# Mutating a minibinder against a Thermoplasmatales ABC transporter

The target is an ABC transporter from Thermoplasmatales, possibly just one domain of it. The binding site spans helices, strands and loops, mixing aromatic and aliphatic side chains with several lysines.

Target sequence: MIEIKNVDKYYIKKGILKRDVFYALKDVNISFYPGKIYSIFGKSGSGKTTLANIISGYKKPDKGSVLYKNGIKIRYVFQDPYISLNITKDVKWHIETSAGLNNIDLNYAWYIFNSTGLDKDLYEYRSVESLSGGERQLLAFAMAYLQKPDVIVLDEAFSYLDTLNLRRVFEVLKRTKNNILYIYFDNDINRCLFLSDFIYVLNNGSLVESGTPDMMIKNPGAFMRNIIEKMPDYRKRI

Starting binder, 73 residues: MFTEEQLEQARAKAEKAAKEQFGDLEEQGYELEIEQDDNPNASIFTYSNDDKVIKVRVAADKDGDLVHEFIFN

Predicted starting complex, target first:
Amino acid sequence: MIEIKNVDKYYIKKGILKRDVFYALKDVNISFYPGKIYSIFGKSGSGKTTLANIISGYKKPDKGSVLYKNGIKIRYVFQDPYISLNITKDVKWHIETSAGLNNIDLNYAWYIFNSTGLDKDLYEYRSVESLSGGERQLLAFAMAYLQKPDVIVLDEAFSYLDTLNLRRVFEVLKRTKNNILYIYFDNDINRCLFLSDFIYVLNNGSLVESGTPDMMIKNPGAFMRNIIEKMPDYRKRI
Amino acid sequence: MFTEEQLEQARAKAEKAAKEQFGDLEEQGYELEIEQDDNPNASIFTYSNDDKVIKVRVAADKDGDLVHEFIFN
């Protein structure tokens, strides 16, 4: 569905001492297929957001290419969802306007909203400005879903959620993965292991390891071994 | 389908939204391409330069008011 081929992305520093070049991504190769949840795991500064921007088509690679299935619809849920939300409008406006524009039954639209762990009766007249960061993240996800995409890119999109609400939204992703390709970026390996069918590990702009959760727990590669060995034993059995 | 007048209003809305979020489009060298959305009451305004692609879907809601969404491909 999406192929990332030999992608580089770099930046040239302003006020330069010597035109320093920083590679956010270097020779990245990934293929994403329908019916699976993929995670991109990496620490801060690993290039996750740059890769998410390139996968979504918001940013162009400096070298290499991104190949899409013809007619693909991608929606992007940012860590800070402000770009997707009108802060002067309430939740009702967002859900019902998106549903109307995309020919979605209003009861189904509210069902999706409720599935994220928010309650229509408590939230529908809340302004976006009054919502918490986690509540905004859940609303932004619901709106992306209601646009009937083929792919949702989730760039640390649930970073403000507590464990209970995170598990609720993850169950939505798992139930809907046959209709939507999810590409989930996070710096928390436990979240990636719990959610995903397949994980790519990004470090300093390069893919250093990949595998299923089971493979990474039972037979981690060199990079992931230190991370997996430091996990509490009960989490290794997710 | 948008009339010529509705399309001009939709273009103005797309430009305003993109400018507010991403800054002056002309100063940043964006070029505009307009295409019809699958929804006959919507159009897609694609602003692209050497680095970025900004897509704005502008549609009429049930009351005839124009709304916009930033979309991606």

Nothing here is measured: every structure and outcome is a computed prediction. Each variant is built on the current lead, initially the starting binder, and compared with it.

## Variant 1

Problem: Do Phe22 to Ala and Arg57 to Glu make the binder a weaker or stronger partner?

Solution: Much weaker, the prediction says. Phe22, in the binder's first helix, rests against target Tyr58 and Ile83, while Arg57, on strand 3, hydrogen-bonds to the backbone of target Leu101. Neither replacement keeps a steady contact. Alanine is probably too short, and glutamate cannot donate that bond.

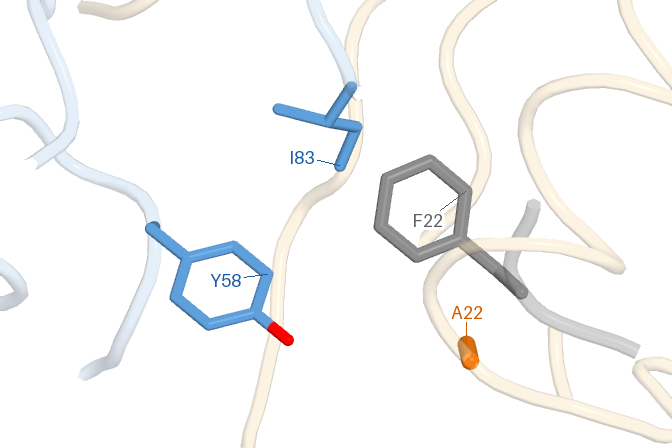
Phe22 to Ala beside target Tyr58 and Ile83, with the old side chain gray, the new one orange and target residues blue. Each close-up shows one of several predicted models, with close polar atoms joined by dashes; the text follows the consensus of the predictions, so the two can differ.

## Variant 2

Problem: How does the binder fare with Asp51 to Glu and Ala59 to Phe?

Solution: It probably underperforms the lead. Glu51 preserves the loop's salt bridge to target Lys9 and backbone bond to Lys60. Phe59 reaches target Thr97 as well as Leu101, but binder Val67 loses both, suggesting that the ring crowds out its neighbor.

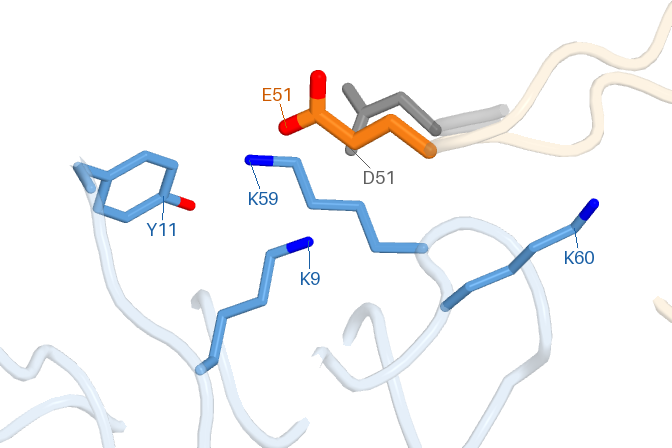
Asp51 to Glu with target Lys9, Tyr11, Lys59 and Lys60.

## Variant 3

Problem: Would ordering Phe70 to Leu with Ile71 to Leu give me a better binder?

Solution: No, a worse one is predicted. On strand 4, Leu70 still meets target Ile83, but Leu71 only grazes target Arg75, where isoleucine sat snugly. Side-chain shape may matter even among hydrophobic residues.

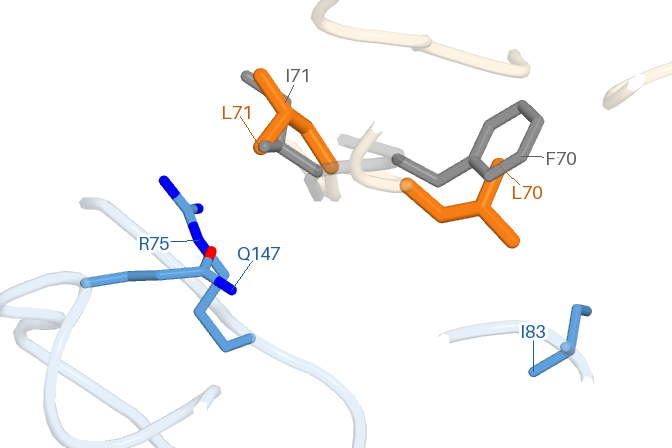
Phe70 to Leu and Ile71 to Leu with target Arg75, Ile83 and Gln147.

## Variant 4

Problem: True or false: Gln21 to Trp with Lys52 to Ser costs some binding.

Solution: False; predicted binding improves. Gln21 hardly reaches target Ile83, whereas tryptophan extends from the helix across Asp80, Tyr82 and Ile83. Ser52 keeps the contacts with target Tyr58 and Lys59, adds a hydrogen bond to the latter, and removes a positive charge beside it. Either mutation could be responsible, and both enter the lead.

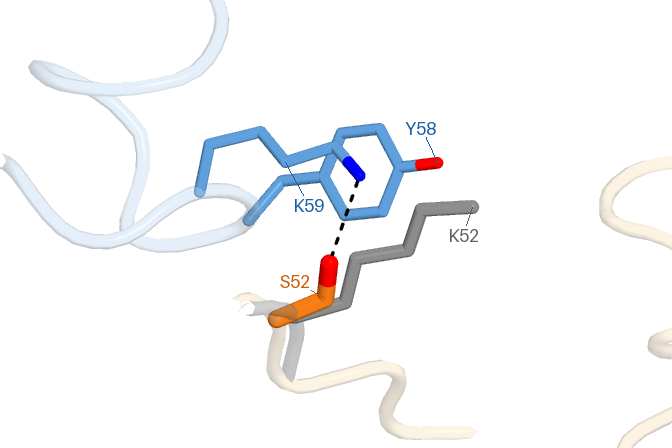
Lys52 to Ser with target Tyr58 and Lys59.

## Variant 5

Problem: Does binding rise after Phe22 to Arg and Phe72 to Tyr?

Solution: No, it is predicted to fall. Arg22 gives up target Tyr58 and Ile83. Near the binder's tail, Phe72 nestles among target Ser56, Tyr58, Tyr76 and Phe78; tyrosine picks up Ile74 and Arg75 but loses Phe78. Added polarity may suit neither spot.

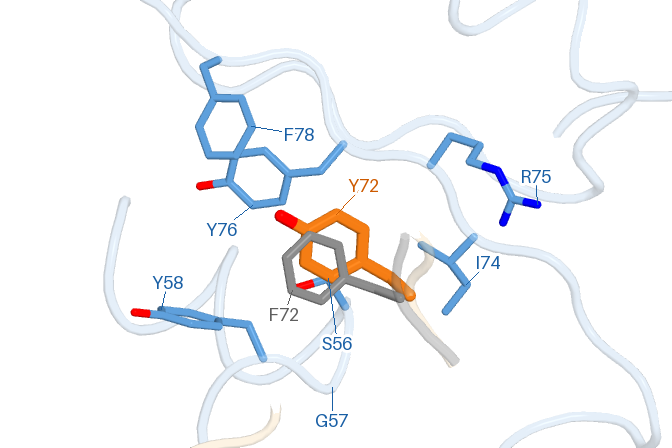
Phe72 to Tyr with target Ser56, Tyr58, Ile74, Arg75, Tyr76 and Phe78.

## Variant 6

Problem: Is the variant with Glu69 to Leu and Phe72 to Leu a weaker or stronger partner?

Solution: Far weaker, according to the model. Leu69 still touches target Gln147, though its side chain cannot hydrogen-bond. Leu72 misses target Phe78, and binder Phe22 slips off Ile83, so the aromatic cluster seems to loosen.

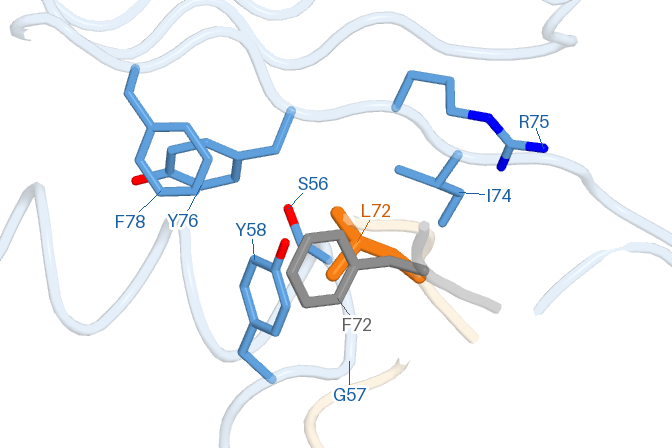
Phe72 to Leu with target Ser56, Tyr58, Ile74, Tyr76 and Phe78.

## Variant 7

Problem: How do Phe22 to Tyr and Arg57 to Tyr compare with the current lead?

Solution: The pair probably underperforms it. Tyr22 holds target Tyr58 but not Ile83. Tyr57 forfeits the hydrogen bonds to target Leu101 and Asn102, perhaps lacking arginine's flexible reach.

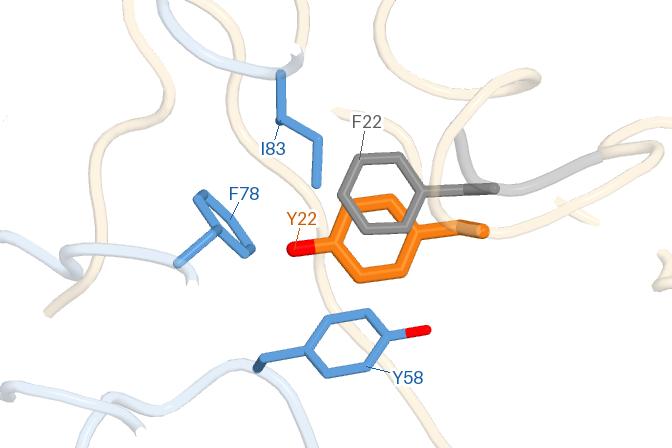
Phe22 to Tyr with target Tyr58, Phe78 and Ile83.

## Variant 8

Problem: Would Asn39 to Thr with Phe72 to Glu give me a better binder?

Solution: No, the prediction is far worse. In the lead, loop residue Asn39 hydrogen-bonds to the backbone of target Leu101, and Phe72 sits among aromatic rings. This variant cannot be placed reliably, so its contacts are unknown, but burying a charge among those rings would plausibly be costly.

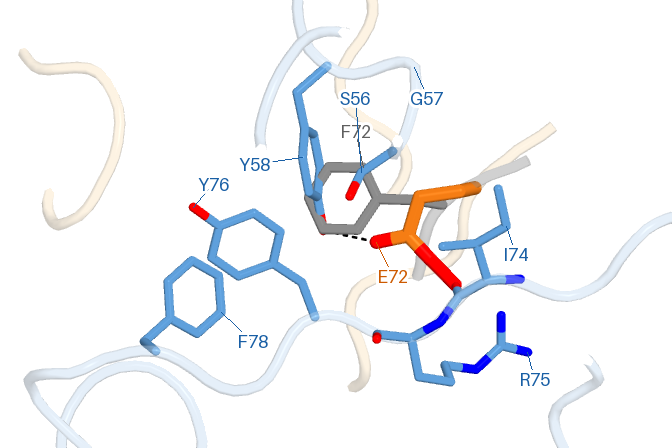
Phe72 to Glu, in an uncertain pose, with target Ser56, Tyr58, Tyr76 and Phe78.

## Variant 9

Problem: True or false: Phe22 to His with Asp51 to Ile costs some binding.

Solution: True, and the predicted loss is large. His22 trades nonpolar contact with target Tyr58 and Ile83 for a hydrogen bond to Tyr58. Ile51 keeps the backbone bond to target Lys60 but drops the salt bridges to Lys9 and Lys59. Escaping the like charge of target Asp62 apparently does not compensate.

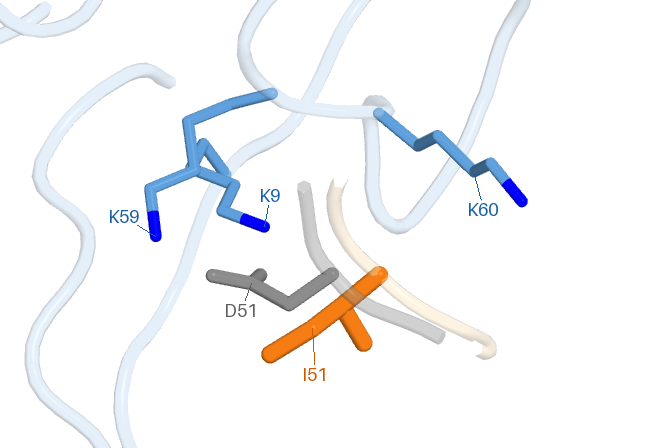
Asp51 to Ile with target Lys9, Lys59 and Lys60.

## Variant 10

Problem: Does binding rise after Val67 to Phe and Asn73 to Arg?

Solution: Yes, it rises in the model. On strand 4, Val67 touches target Trp93 and Thr97; phenylalanine also covers Ser98, Leu101 and Met143, seemingly filling out this helical patch. The terminal Arg73 adds target Ser56 and Gly57 to asparagine's contacts with Tyr68 and Ile74. Both mutations carry forward, their shares of the gain unresolved.

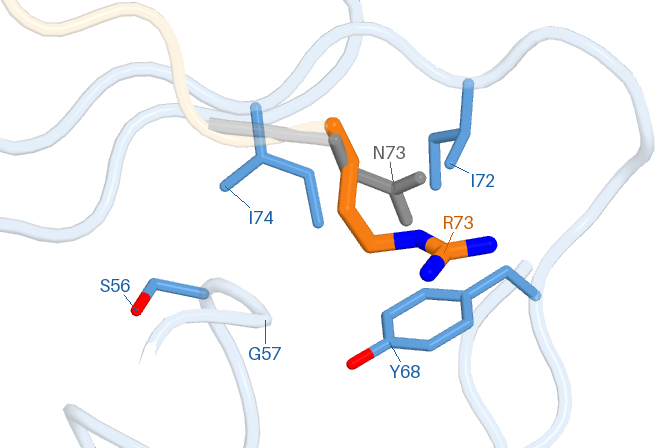
Asn73 to Arg with target Ser56, Gly57, Tyr68, Ile72 and Ile74.

## Variant 11

Problem: Does Phe72 to Leu alone make a weaker or stronger partner?

Solution: Weaker, the prediction suggests. Leucine retains target Ser56, Tyr58 and Tyr76 but again misses Phe78. With no accompanying mutation, this is the clearest evidence that the pocket prefers the larger, flat ring.

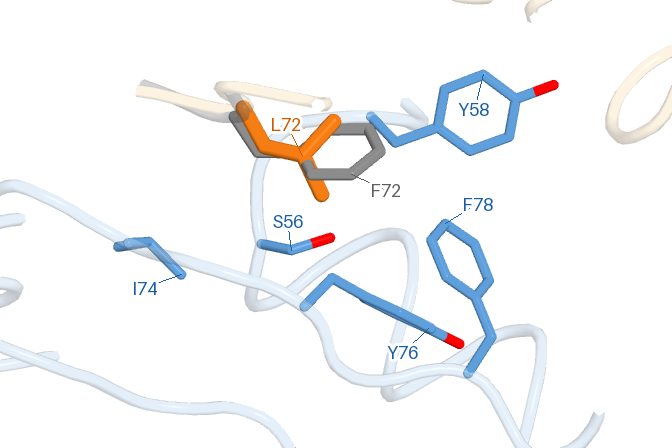
Phe72 to Leu with target Ser56, Tyr58, Ile74, Tyr76 and Phe78.

## Variant 12

Problem: How does the binder fare with Phe67 to Leu and Arg73 to Glu?

Solution: It probably matches the current lead, which stays. Leu67 lets go of target Leu101 and Met143. Glu73 leaves arginine's contacts for target Lys73 and a salt bridge with Arg75. A loss and a gain may cancel, or both changes may matter little.

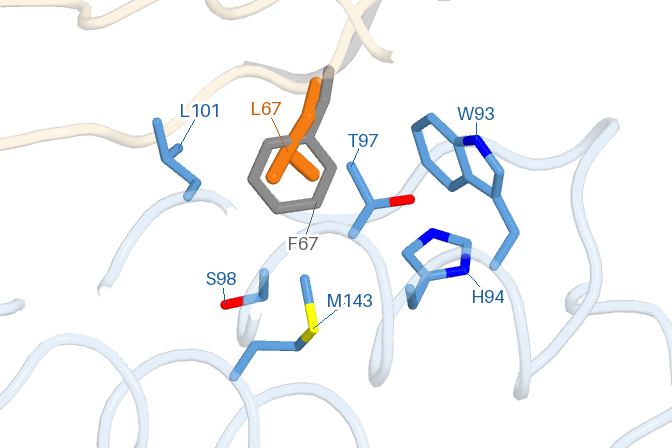
Phe67 to Leu with target Trp93, Thr97, Ser98, Leu101 and Met143.

## Variant 13

Problem: Would ordering Glu20 to Ser give me a better binder?

Solution: Yes, a better one is predicted, and it becomes the lead. Helix residue Glu20 has no steady target contact, and serine merely brushes target Ile83. The effect may be indirect: binder Trp21 shifts from target Asp80 and Tyr82 to Phe78, and binder Glu69 bonds to Asn102. Similar shifts occur in variants that fare worse, however, so contacts leave the gain unexplained.

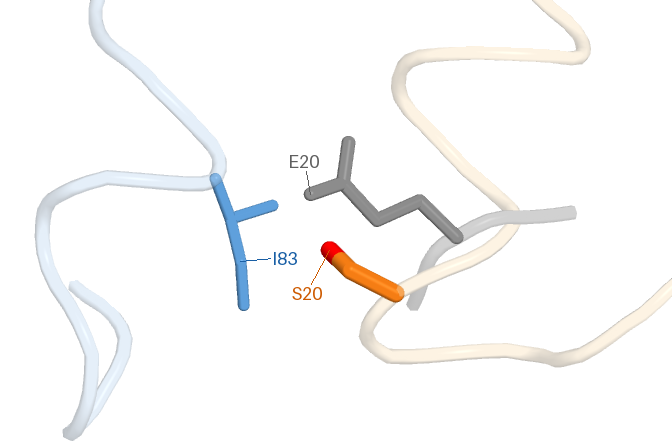
Glu20 to Ser with target Ile83.

## Variant 14

Problem: True or false: Ala42 to Glu costs some binding.

Solution: True, the model loses binding. Both side chains only skim target Leu101 from strand 2, but binder Asn39 loses its contact with that leucine. A charge may be unwelcome at this hydrophobic edge.

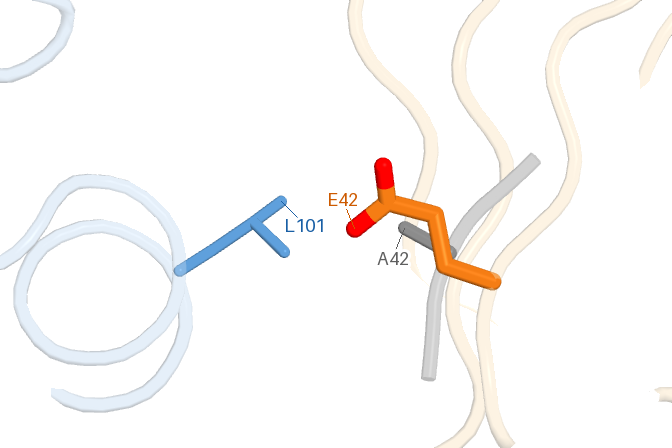
Ala42 to Glu with target Leu101.

## Variant 15

Problem: Does binding rise after Leu66 to Arg?

Solution: No, it is expected to fall. Either residue on strand 4 makes only glancing contact with target Asn86 and Trp93. Farther away, binder Trp21 loses target Phe78, but the contacts offer no clear cause.

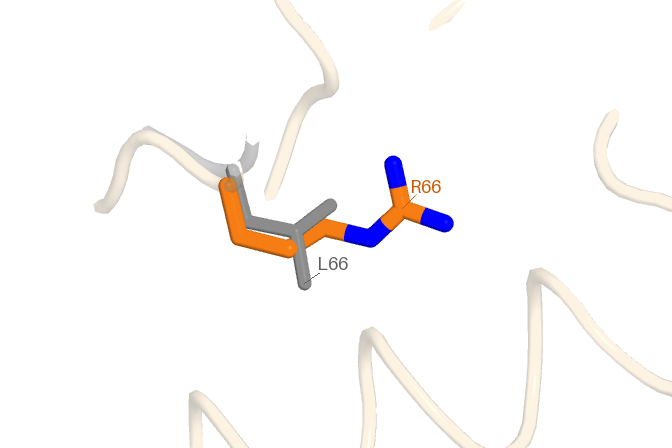
Leu66 to Arg, with no target residue near enough to draw.

## What this target wants

The best design is variant 13, which carries Glu20 to Ser, Gln21 to Trp, Lys52 to Ser, Val67 to Phe and Asn73 to Arg. It is predicted to bind far better than the starting binder, with a confidently modelled interface.

Final sequence: MFTEEQLEQARAKAEKAAKSWFGDLEEQGYELEIEQDDNPNASIFTYSNDDSVIKVRVAADKDGDLFHEFIFR

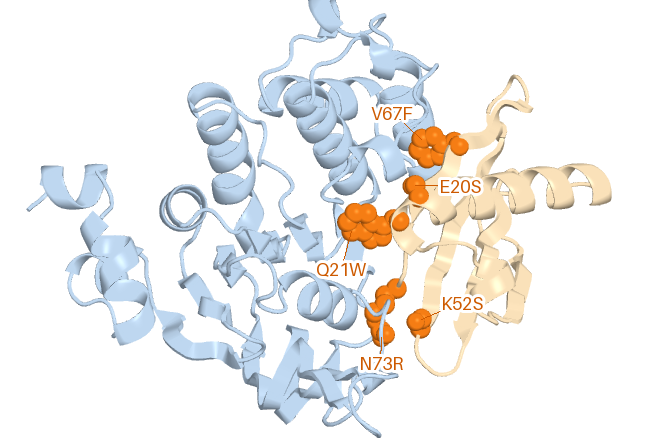
The final complex, with the target pale blue, the binder pale orange and the mutated side chains as orange spheres.

The predictions favor an aromatic core, with binder Trp21, Phe22, Phe70 and Phe72 spread over target Tyr58, Tyr76, Phe78 and Ile83. The case for Phe72 is direct. Every replacement of Phe22 also fares worse, though always alongside another mutation. Against target Trp93 and Thr97, they favor a sizeable hydrophobic residue at binder position 67, beside a small Ala59.

Around that core, the favored binder has an acid at 51 facing target Lys9 and Lys59, serines at 20 and 52, Ile71 against target Arg75, and Arg57 donating hydrogen bonds to target Leu101 and Asn102. Position 73 appears more flexible, since glutamate is tolerated when paired with Leu67. The predictions argue against shrinking the core rings or making them polar, and against Glu42 or Arg66, even though those positions scarcely reach the target.